# Changing a nanobody's interface with DnaC

The target is the DNA replication protein DnaC from Chromatiaceae: MCRGYAQRFEALRQRGSSLLLVGGPGTGKTHLACAILTEVIRTGRTGLLMSISGALRMLRDAYSPVAKRSEIESFALLTTPDLLVLDEVGVAIGTDAKRRAMLFDVLNARYGEMRPTILIGNLTAAEMETYLGERIMDRLLETGSPIVSFTWPSYRRSGCVV

The starting nanobody, numbered sequentially along its chain, is: QVQLVESGGGLVQPGGSLRLSCAASGFTVSDNEMYWVRQAPGKGPEWLSHMSADGGEKKYTDSVKGRFTISRDNAKNTLYLQMNSLKPDDTAVYYCVAEVQGRYNIEYWGQGTQVTVSS

The predicted pose of the binder on its target:
């Protein structure tokens, strides 16, 4: 009947879907993502957790004349793990077209290899859509990628919740 | 705006009982698939119980079957988990989860309530 996230990971993998974790800071998002990653690794699969800004910086640094890794090597580091967890989506490192294109290329390559990605942001589902842009969001809808939203507690004591 | 607020957790001795509540707003509990999920320290989430939208089916994972009961109060728009015969292995953060369909298929989680079972 009820199934753990290990079974949900397998369903995502079969579709090449991603998982979006959204909600306010201090909710259970990071604990949930870390637990999923730990469980996936226990089953003998590979995983990688990093900030989205760190991932994009790694890709950008591949164009440096002093780069330690080629563009191909940097791309492979992000596309090869069975599970990729990108944290801090929507934190103020640029959302320009170049960064979105790099992110789309990573997500699209992972989709083609049936490798799920978890995106985590301290934002609403609508804000995540704005950050990722239409191209990425259209891909996520096409693959049936679920959104998990952690709600904020209400501190209004007036007795009305709008 | 969808909100789920869990309450009723706490410290309890083995063999004790607790009733968790999940107050929902922004959607109707009886119209949606509802779940209780727990996450123990260092473990993945465990989906404990499910109540179908029509309220006709209640399902449980083997580890809690016979000890836990899911229920709801439609007038209060509230989901419940009655937990009896608690064991130290039941120590976890307990989450109320709603699957709400729309343009996106969104799974809403509350902030959770801590349950600690220890002597």
């Amino acid at each position: 009947m009820c199934r753990g996230y290990a079974q949900r990971f397998e369903a995502l993998r079969q579709r090449g879907s991603s998982l979006l974790l959204v909600g306010g800071p201090g909710t259970g998002k990071t604990h949930l993502a870390c637990a999923i990653l730990t469980e996936v690794i226990r089953t003998g699969r590979t995983g990688l957790l990093m900030s989205i800004s760190g991932a994009l910086r790694m890709l950008r640094d591949a164009y440096s004349p002093v780069a330690k890794r080629s563009e191909i090597e940097s791309f492979a580091l992000l596309t090869t793990p069975d599970l990729l967890v990108l944290d801090e989506v929507g934190v103020a490192i640029g959302t320009d077209a170049k960064r979105r294109a790099m992110l789309f290329d990573v997500l699209n390559a992972r989709y083609g290899e049936m490798r799920p990605t978890i995106l985590i942001g301290n934002l609403t589902a609508a804000e995540m859509e704005t950050y990722l842009g239409e191209r990425i969001m259209d891909r996520l809808l096409e693959t049936g990628s679920p959104i998990v939203s952690f709600t904020w507690p209400s501190y209004r004591r007036s007795g009305c919740v709008v | 705006q969808v909100q789920l607020v869990e309450s009723g957790g706490g410290l309890v001795q083995p063999g004790g009982s607790l009733r968790l509540s999940c107050a929902a707003s922004g959607f109707t509990v009886s119209d949606n698939e509802m779940y209780w999920v727990r996450q123990a320290p260092g473990k993945g989430p465990e989906w404990l119980s499910h109540m179908s939208a029509d309220g006709g089916e209640k399902k449980y994972t083997d580890s809690v079957k016979g000890r836990f009961t899911i229920s709801r109060d439609n007038a209060k728009n509230t989901l419940y988990l009655q937990m009896n015969s608690l064991k130290p292995d039941d120590t976890a953060v307990y989450y109320c989860v709603a699957e709400v369909q729309g343009r996106y298929n969104i799974e809403y989680w509350g902030q959770g309530t801590q349950v600690t079972v220890s002597s």

All structures and binding effects described here are computed predictions, not measurements.

## Design 1

Within the binder, changing tyrosine 35 to threonine and glutamate 107 to arginine lowers the predicted affinity. Tyr35, in CDR1, has no consistent partner, but Glu107, in CDR3, forms a salt bridge with target Arg8 and pairs its backbone with target Ile147 and Ser149. The variant cannot be placed reliably, so repulsion between the two arginines is only a plausible explanation. The starting nanobody remains the running best.

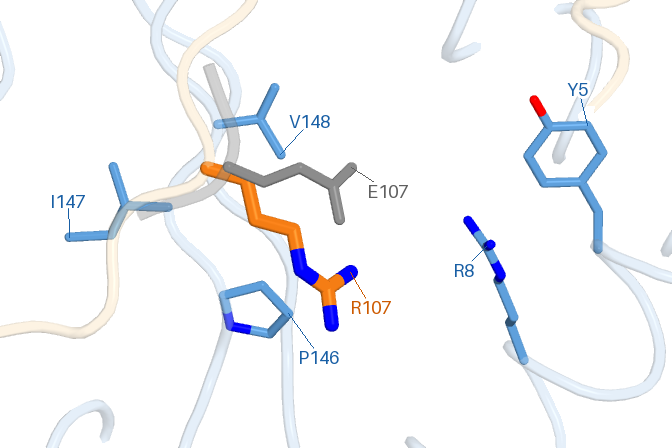
Glutamate 107 to arginine, with the old side chain gray, the new one orange, and target residues including Arg8, Ile147 and Val148 blue. These views use one predicted model apiece and draw its polar contacts as dashes; the text follows the consensus of the predictions, so the two can differ.

## Design 2

Carrying arginine 103 to lysine and tyrosine 108 to glutamine, both in CDR3, the modelled complex appears far more stable than the running best. Lys103 preserves the salt bridge to target Glu129. Where Tyr108 rested against target Ser149 and Thr151, Gln108 hydrogen-bonds to both, and an amide seems well suited to this polar stretch of strand. The binder also shifts, and neither change can be credited alone. Both are carried forward.

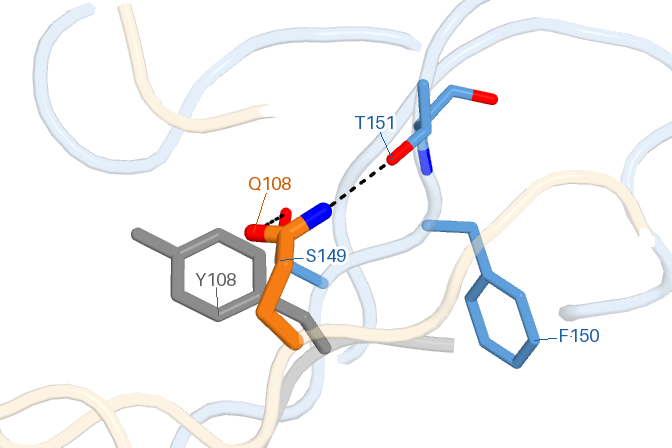
Tyrosine 108 to glutamine, beside target Ser149, Phe150 and Thr151.

## Design 3

The variant with tyrosine 35 to glutamate and glutamine 108 to arginine is predicted to bind more weakly than the running best. Either residue at position 35 only grazes the target's N-terminal segment. Arg108 gives up the hydrogen bonds to target Ser149 and Thr151, and the binder moves, losing some packing on target Ile147 and Val148. New contacts, including a salt bridge from Lys103 to target Glu134, apparently do not compensate.

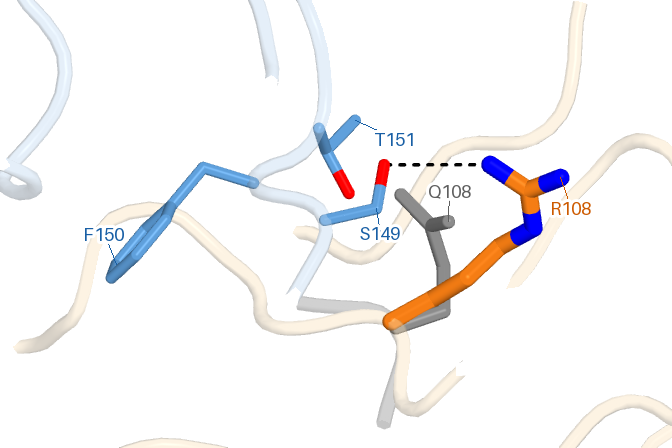
Glutamine 108 to arginine, beside target Ser149, Phe150 and Thr151.

## Design 4

Relative to the running best, lysine 59 to tyrosine with tyrosine 104 to valine greatly weakens the predicted association. Lys59, in CDR2, merely brushes target Met1. Tyr104, in CDR3, lies against a hydrophobic patch of target Ala125, Met137, Leu141 and Ile147 and hydrogen-bonds to target Glu129. Valine is probably too short to cover that surface, though there is no dependable model of the variant to check.

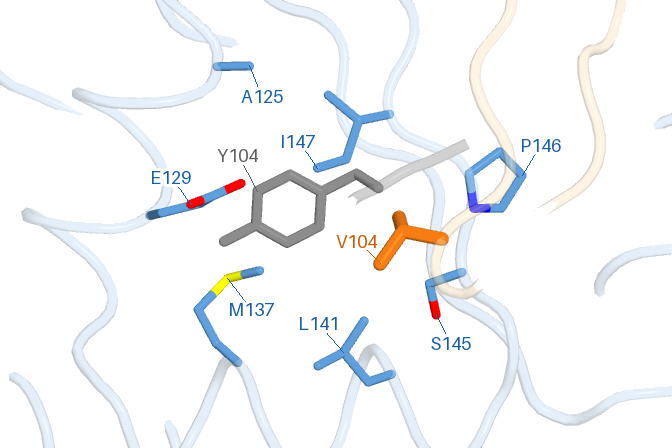
Tyrosine 104 to valine, with target Glu129, Met137, Leu141 and Ile147.

## Design 5

Changing the binder's glycine 102 to glutamate and glutamine 108 to tyrosine leaves its predicted affinity about the same. Position 102, in CDR3, makes no lasting contact either way. Restoring Tyr108 trades the hydrogen bonds to target Ser149 and Thr151 for packing, while a shift brings Lys103 to target Glu134 and the Asn105 backbone to target Ile147. These gains may offset the loss, or glutamine may matter less than design 2 suggests. Neither change is kept.

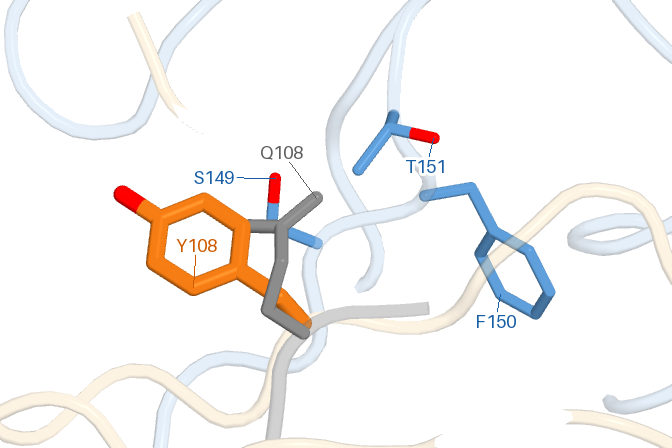
Glutamine 108 to tyrosine, beside target Ser149, Phe150 and Thr151.

## Design 6

With lysine 103 to tyrosine and isoleucine 106 to leucine, the computed complex looks less stable than the running best. Tyr103 leans on target Leu141 but cannot form the salt bridge to target Glu129. Leu106, in CDR3, touches target Ile147 as isoleucine did, while Tyr104 loses its contact with target Met137. The missing charge pair is a reasonable suspect, although the leucine could also contribute.

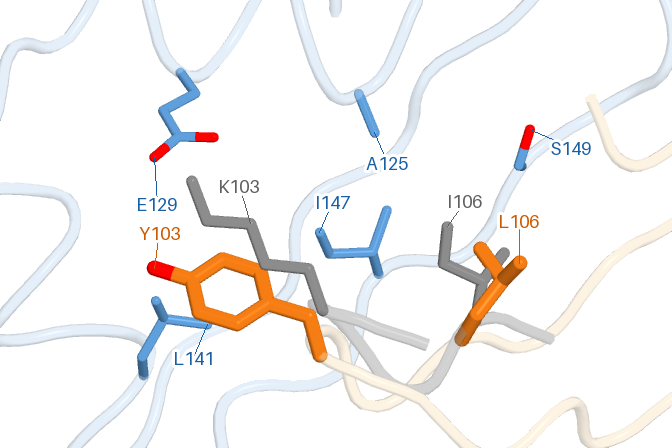
Isoleucine 106 to leucine and lysine 103 to tyrosine, with target Glu129, Leu141 and Ile147.

## Design 7

For the variant combining tyrosine 35 to leucine and tyrosine 104 to serine, predicted binding is far weaker than that of the running best. No trustworthy bound arrangement emerges. Tyr35 was only at the fringe of the interface, so the likelier cause is position 104, where a small polar serine would leave target Met137, Leu141 and Ile147 without their aromatic partner.

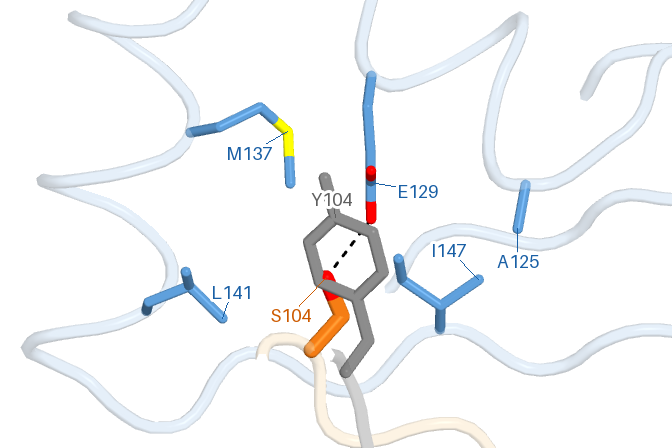
Tyrosine 104 to serine, with target Ala125, Glu129, Met137, Leu141 and Ile147.

## Design 8

Compared with the running best, tyrosine 104 to glutamate plus asparagine 105 to leucine sharply weakens the modelled association. Glu104 retains packing only on target Leu141 and puts a negative charge near target Glu129, which also loses its salt bridge with Lys103. Leu105, in CDR3, gains a backbone hydrogen bond to target Ile147, which asparagine scarcely reached. Repulsion and lost hydrophobic contact probably outweigh that bond.

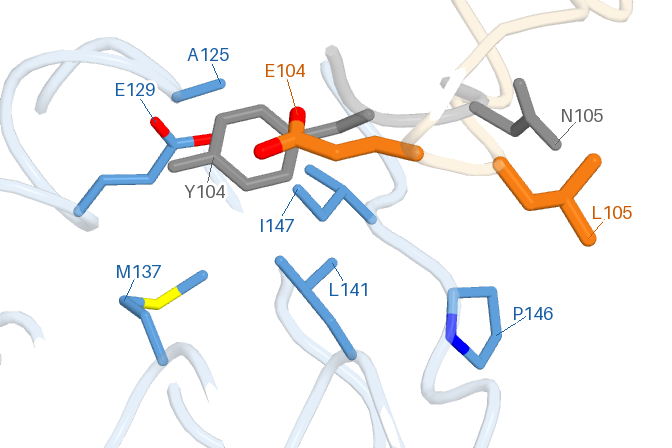
Tyrosine 104 to glutamate and asparagine 105 to leucine, with target Glu129, Leu141 and Ile147.

## Design 9

In the binder, tyrosine 104 to methionine and glutamate 107 to proline greatly reduce the expected affinity. The complex is too uncertain to read new contacts from. Methionine is hydrophobic but lacks tyrosine's ring and hydroxyl. Proline has neither the charge that paired with target Arg3 and Arg8 nor a backbone NH to offer the target strand. Either change could account for the loss.

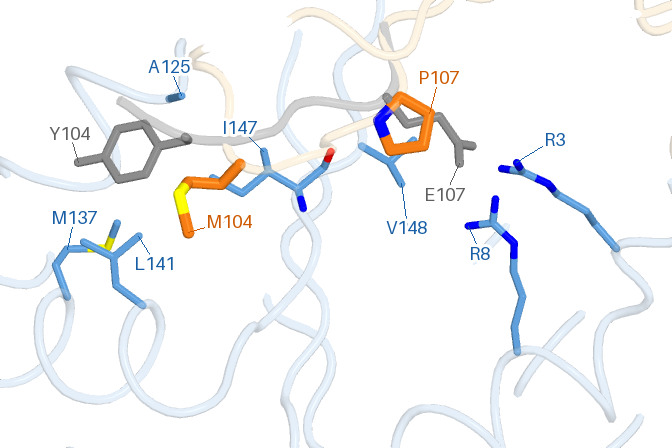
Tyrosine 104 to methionine and glutamate 107 to proline, laid onto the earlier design's pose, with target Arg3, Arg8, Met137 and Ile147.

## Design 10

Carrying tyrosine 104 to tryptophan and asparagine 105 to arginine, the complex is predicted to be more stable than the running best. Trp104 keeps the hydrogen bond to target Glu129 and most of the old packing, leaving target Ala125 but reaching Leu20 and Leu140. The larger indole plausibly fills the patch better while still donating a hydrogen bond. Arg105 adds backbone pairing with target Ile147, and Lys103 now rests on target Leu141, so the credit may be shared. Both changes are carried forward.

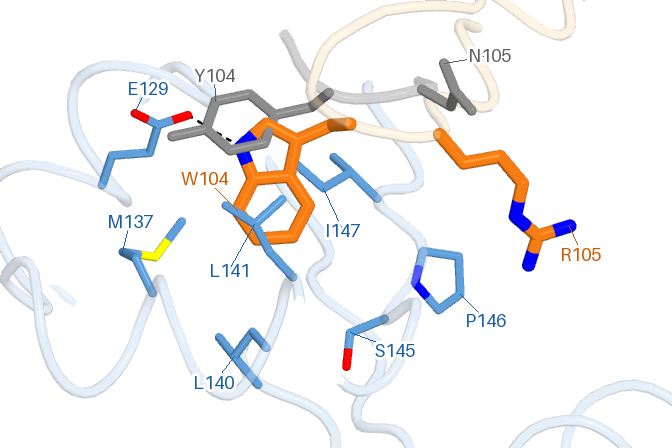
Tyrosine 104 to tryptophan and asparagine 105 to arginine, with target Glu129, Met137, Leu140, Leu141 and Ile147.

## Design 11

The variant with glutamate 99 to tyrosine and glycine 102 to threonine has stronger predicted binding than the running best. Position 99, in CDR3, exchanges a salt bridge with target Arg3 for packing against target Met1, while Thr102, like glycine, finds no regular partner. Elsewhere, Ile106 eases off target Ile147 and Arg105 approaches the like-charged target Arg15. The contacts do not clearly explain the gain, which might involve the loop's shape. Both changes join the running best.

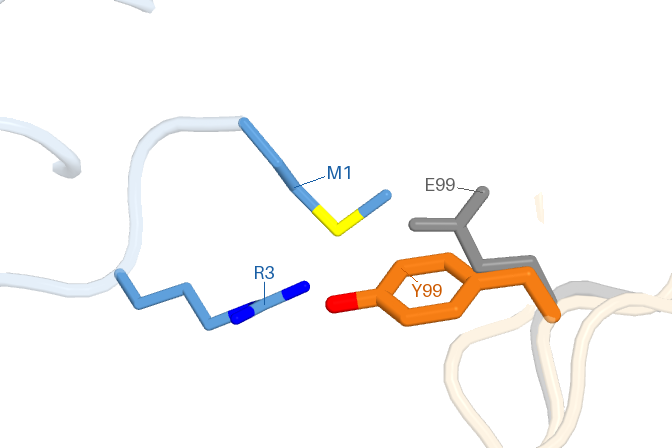
Glutamate 99 to tyrosine, beside target Met1 and Arg3.

## Design 12

Against the running best, arginine 105 to lysine with isoleucine 106 to leucine greatly weakens the computed association. Lys105 keeps the backbone bond to target Ile147, stays near target Arg15 and adds contact with target Pro146. Leu106 sits more firmly on target Ile147 than isoleucine did. Lys103 loses target Leu141 and Trp104 loses target Ser145, hinting at a disturbed loop, but these small differences hardly explain so large a drop.

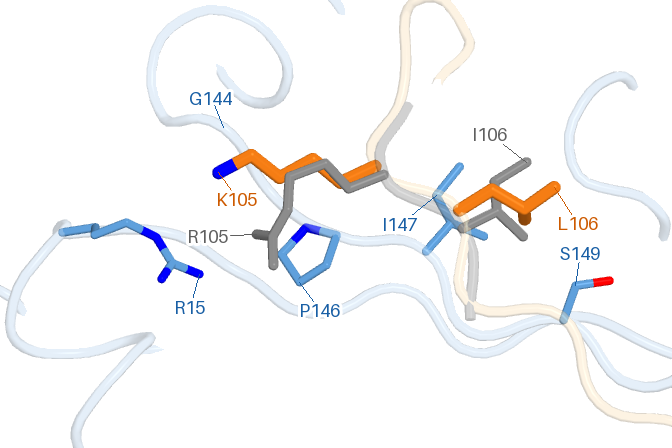
Arginine 105 to lysine and isoleucine 106 to leucine, with target Arg15, Pro146 and Ile147.

## Design 13

Within the binder, isoleucine 106 to threonine and glutamine 108 to tyrosine cut the predicted affinity steeply. Thr106 gains packing on target Ile147, but Tyr108 again replaces the hydrogen bonds to target Ser149 and Thr151 with simple contact, and Trp104 draws away from target Leu20 and Ser145. Since Tyr108 is tolerated in design 5, the threonine or the altered loop around it may be responsible.

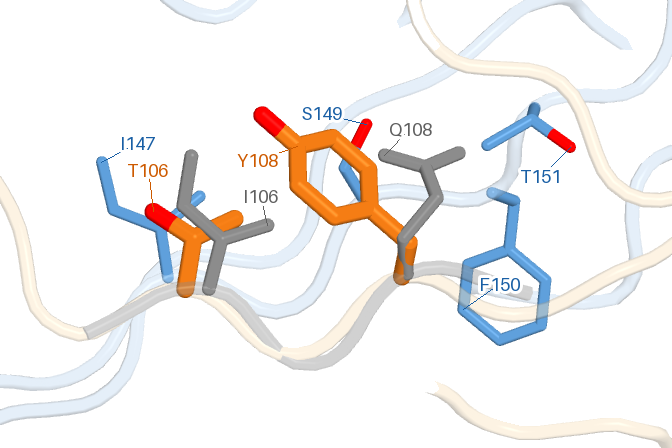
Glutamine 108 to tyrosine and isoleucine 106 to threonine, with target Ile147, Ser149, Phe150 and Thr151.

## Design 14

With lysine 103 to valine and tryptophan 104 to tyrosine, the modelled complex appears far less stable than the running best. Val103 still touches target Leu141 but forfeits the salt bridge to target Glu129. Tyr104 keeps the hydrogen bond to that glutamate but no longer reaches target Leu20, Leu140 or Ser145. Both losses probably count, in keeping with designs 6 and 10.

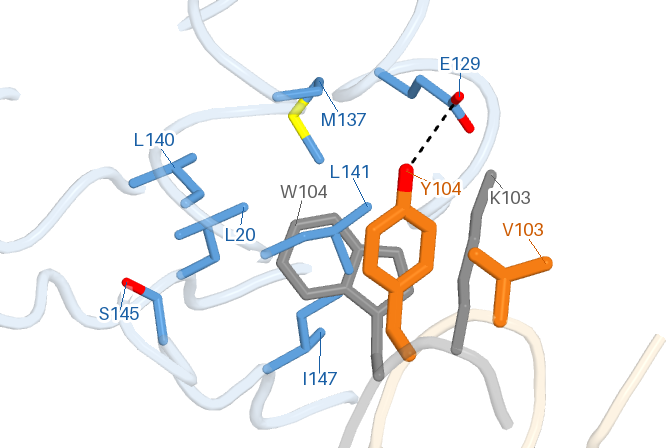
Tryptophan 104 to tyrosine and lysine 103 to valine, with target Leu20, Glu129, Leu140 and Leu141.

## Design 15

For the variant with arginine 105 to glutamate and glutamate 107 to aspartate, binding is predicted to be much weaker than that of the running best. Glu105 removes the like-charge pairing with target Arg15 and keeps its backbone bond. Asp107 retains the salt bridge to target Arg8, the strand pairing and the contact with target Val148. The shorter acid might strain this arrangement, but the contacts themselves leave the result unexplained.

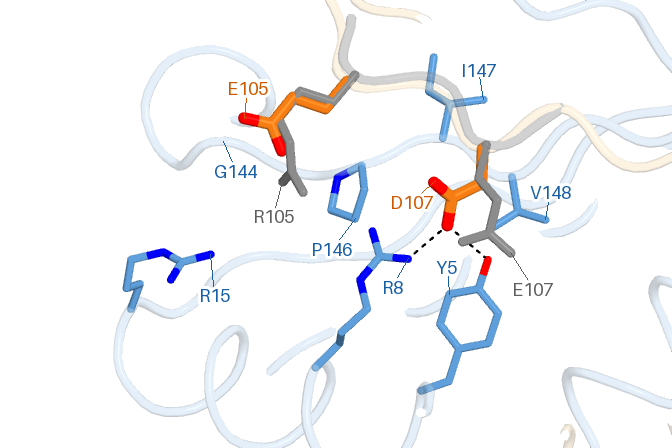
Glutamate 107 to aspartate and arginine 105 to glutamate, with target Arg8, Arg15, Ile147 and Val148.

## What this target wants from a binder

The overall best is design 11, predicted to bind far more strongly than the starting nanobody: QVQLVESGGGLVQPGGSLRLSCAASGFTVSDNEMYWVRQAPGKGPEWLSHMSADGGEKKYTDSVKGRFTISRDNAKNTLYLQMNSLKPDDTAVYYCVAYVQTKWRIEQWGQGTQVTVSS

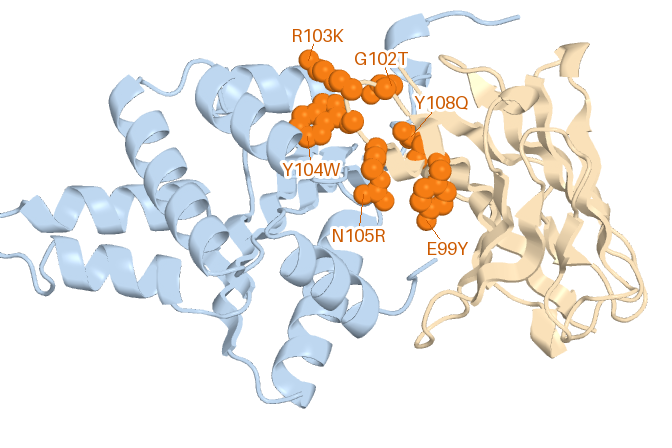
The whole final complex, with the target pale blue, the binder pale orange and the side chains that differ from the start as orange spheres.

Its new residues, Tyr99, Thr102, Lys103, Trp104, Arg105 and Gln108, all lie in CDR3. They arrive in pairs, so their individual contributions are inferred.

The predictions favor a large aromatic hydrogen-bond donor at binder position 104, preferably tryptophan, covering target Leu20, Met137, Leu140, Leu141 and Ile147 while bonding to Glu129. They also favor a positive residue at 103 for that same glutamate, and glutamate at 107 for target Arg8. The backbone of binder residues 105, 107 and 109 pairs with the target strand from Ile147 to Thr151. Glutamine at 108 adds hydrogen bonds there, although tyrosine is tolerated in one setting. At the edge, binder Tyr35 and Tyr99 lie against target Met1.

The predictions disfavor designs with a non-aromatic residue at 104, an uncharged one at 103, or arginine, proline or even aspartate at 107. Binder Ile106 also seems best left alone: it makes little contact in the final model, yet every design that replaces it is predicted to bind more weakly.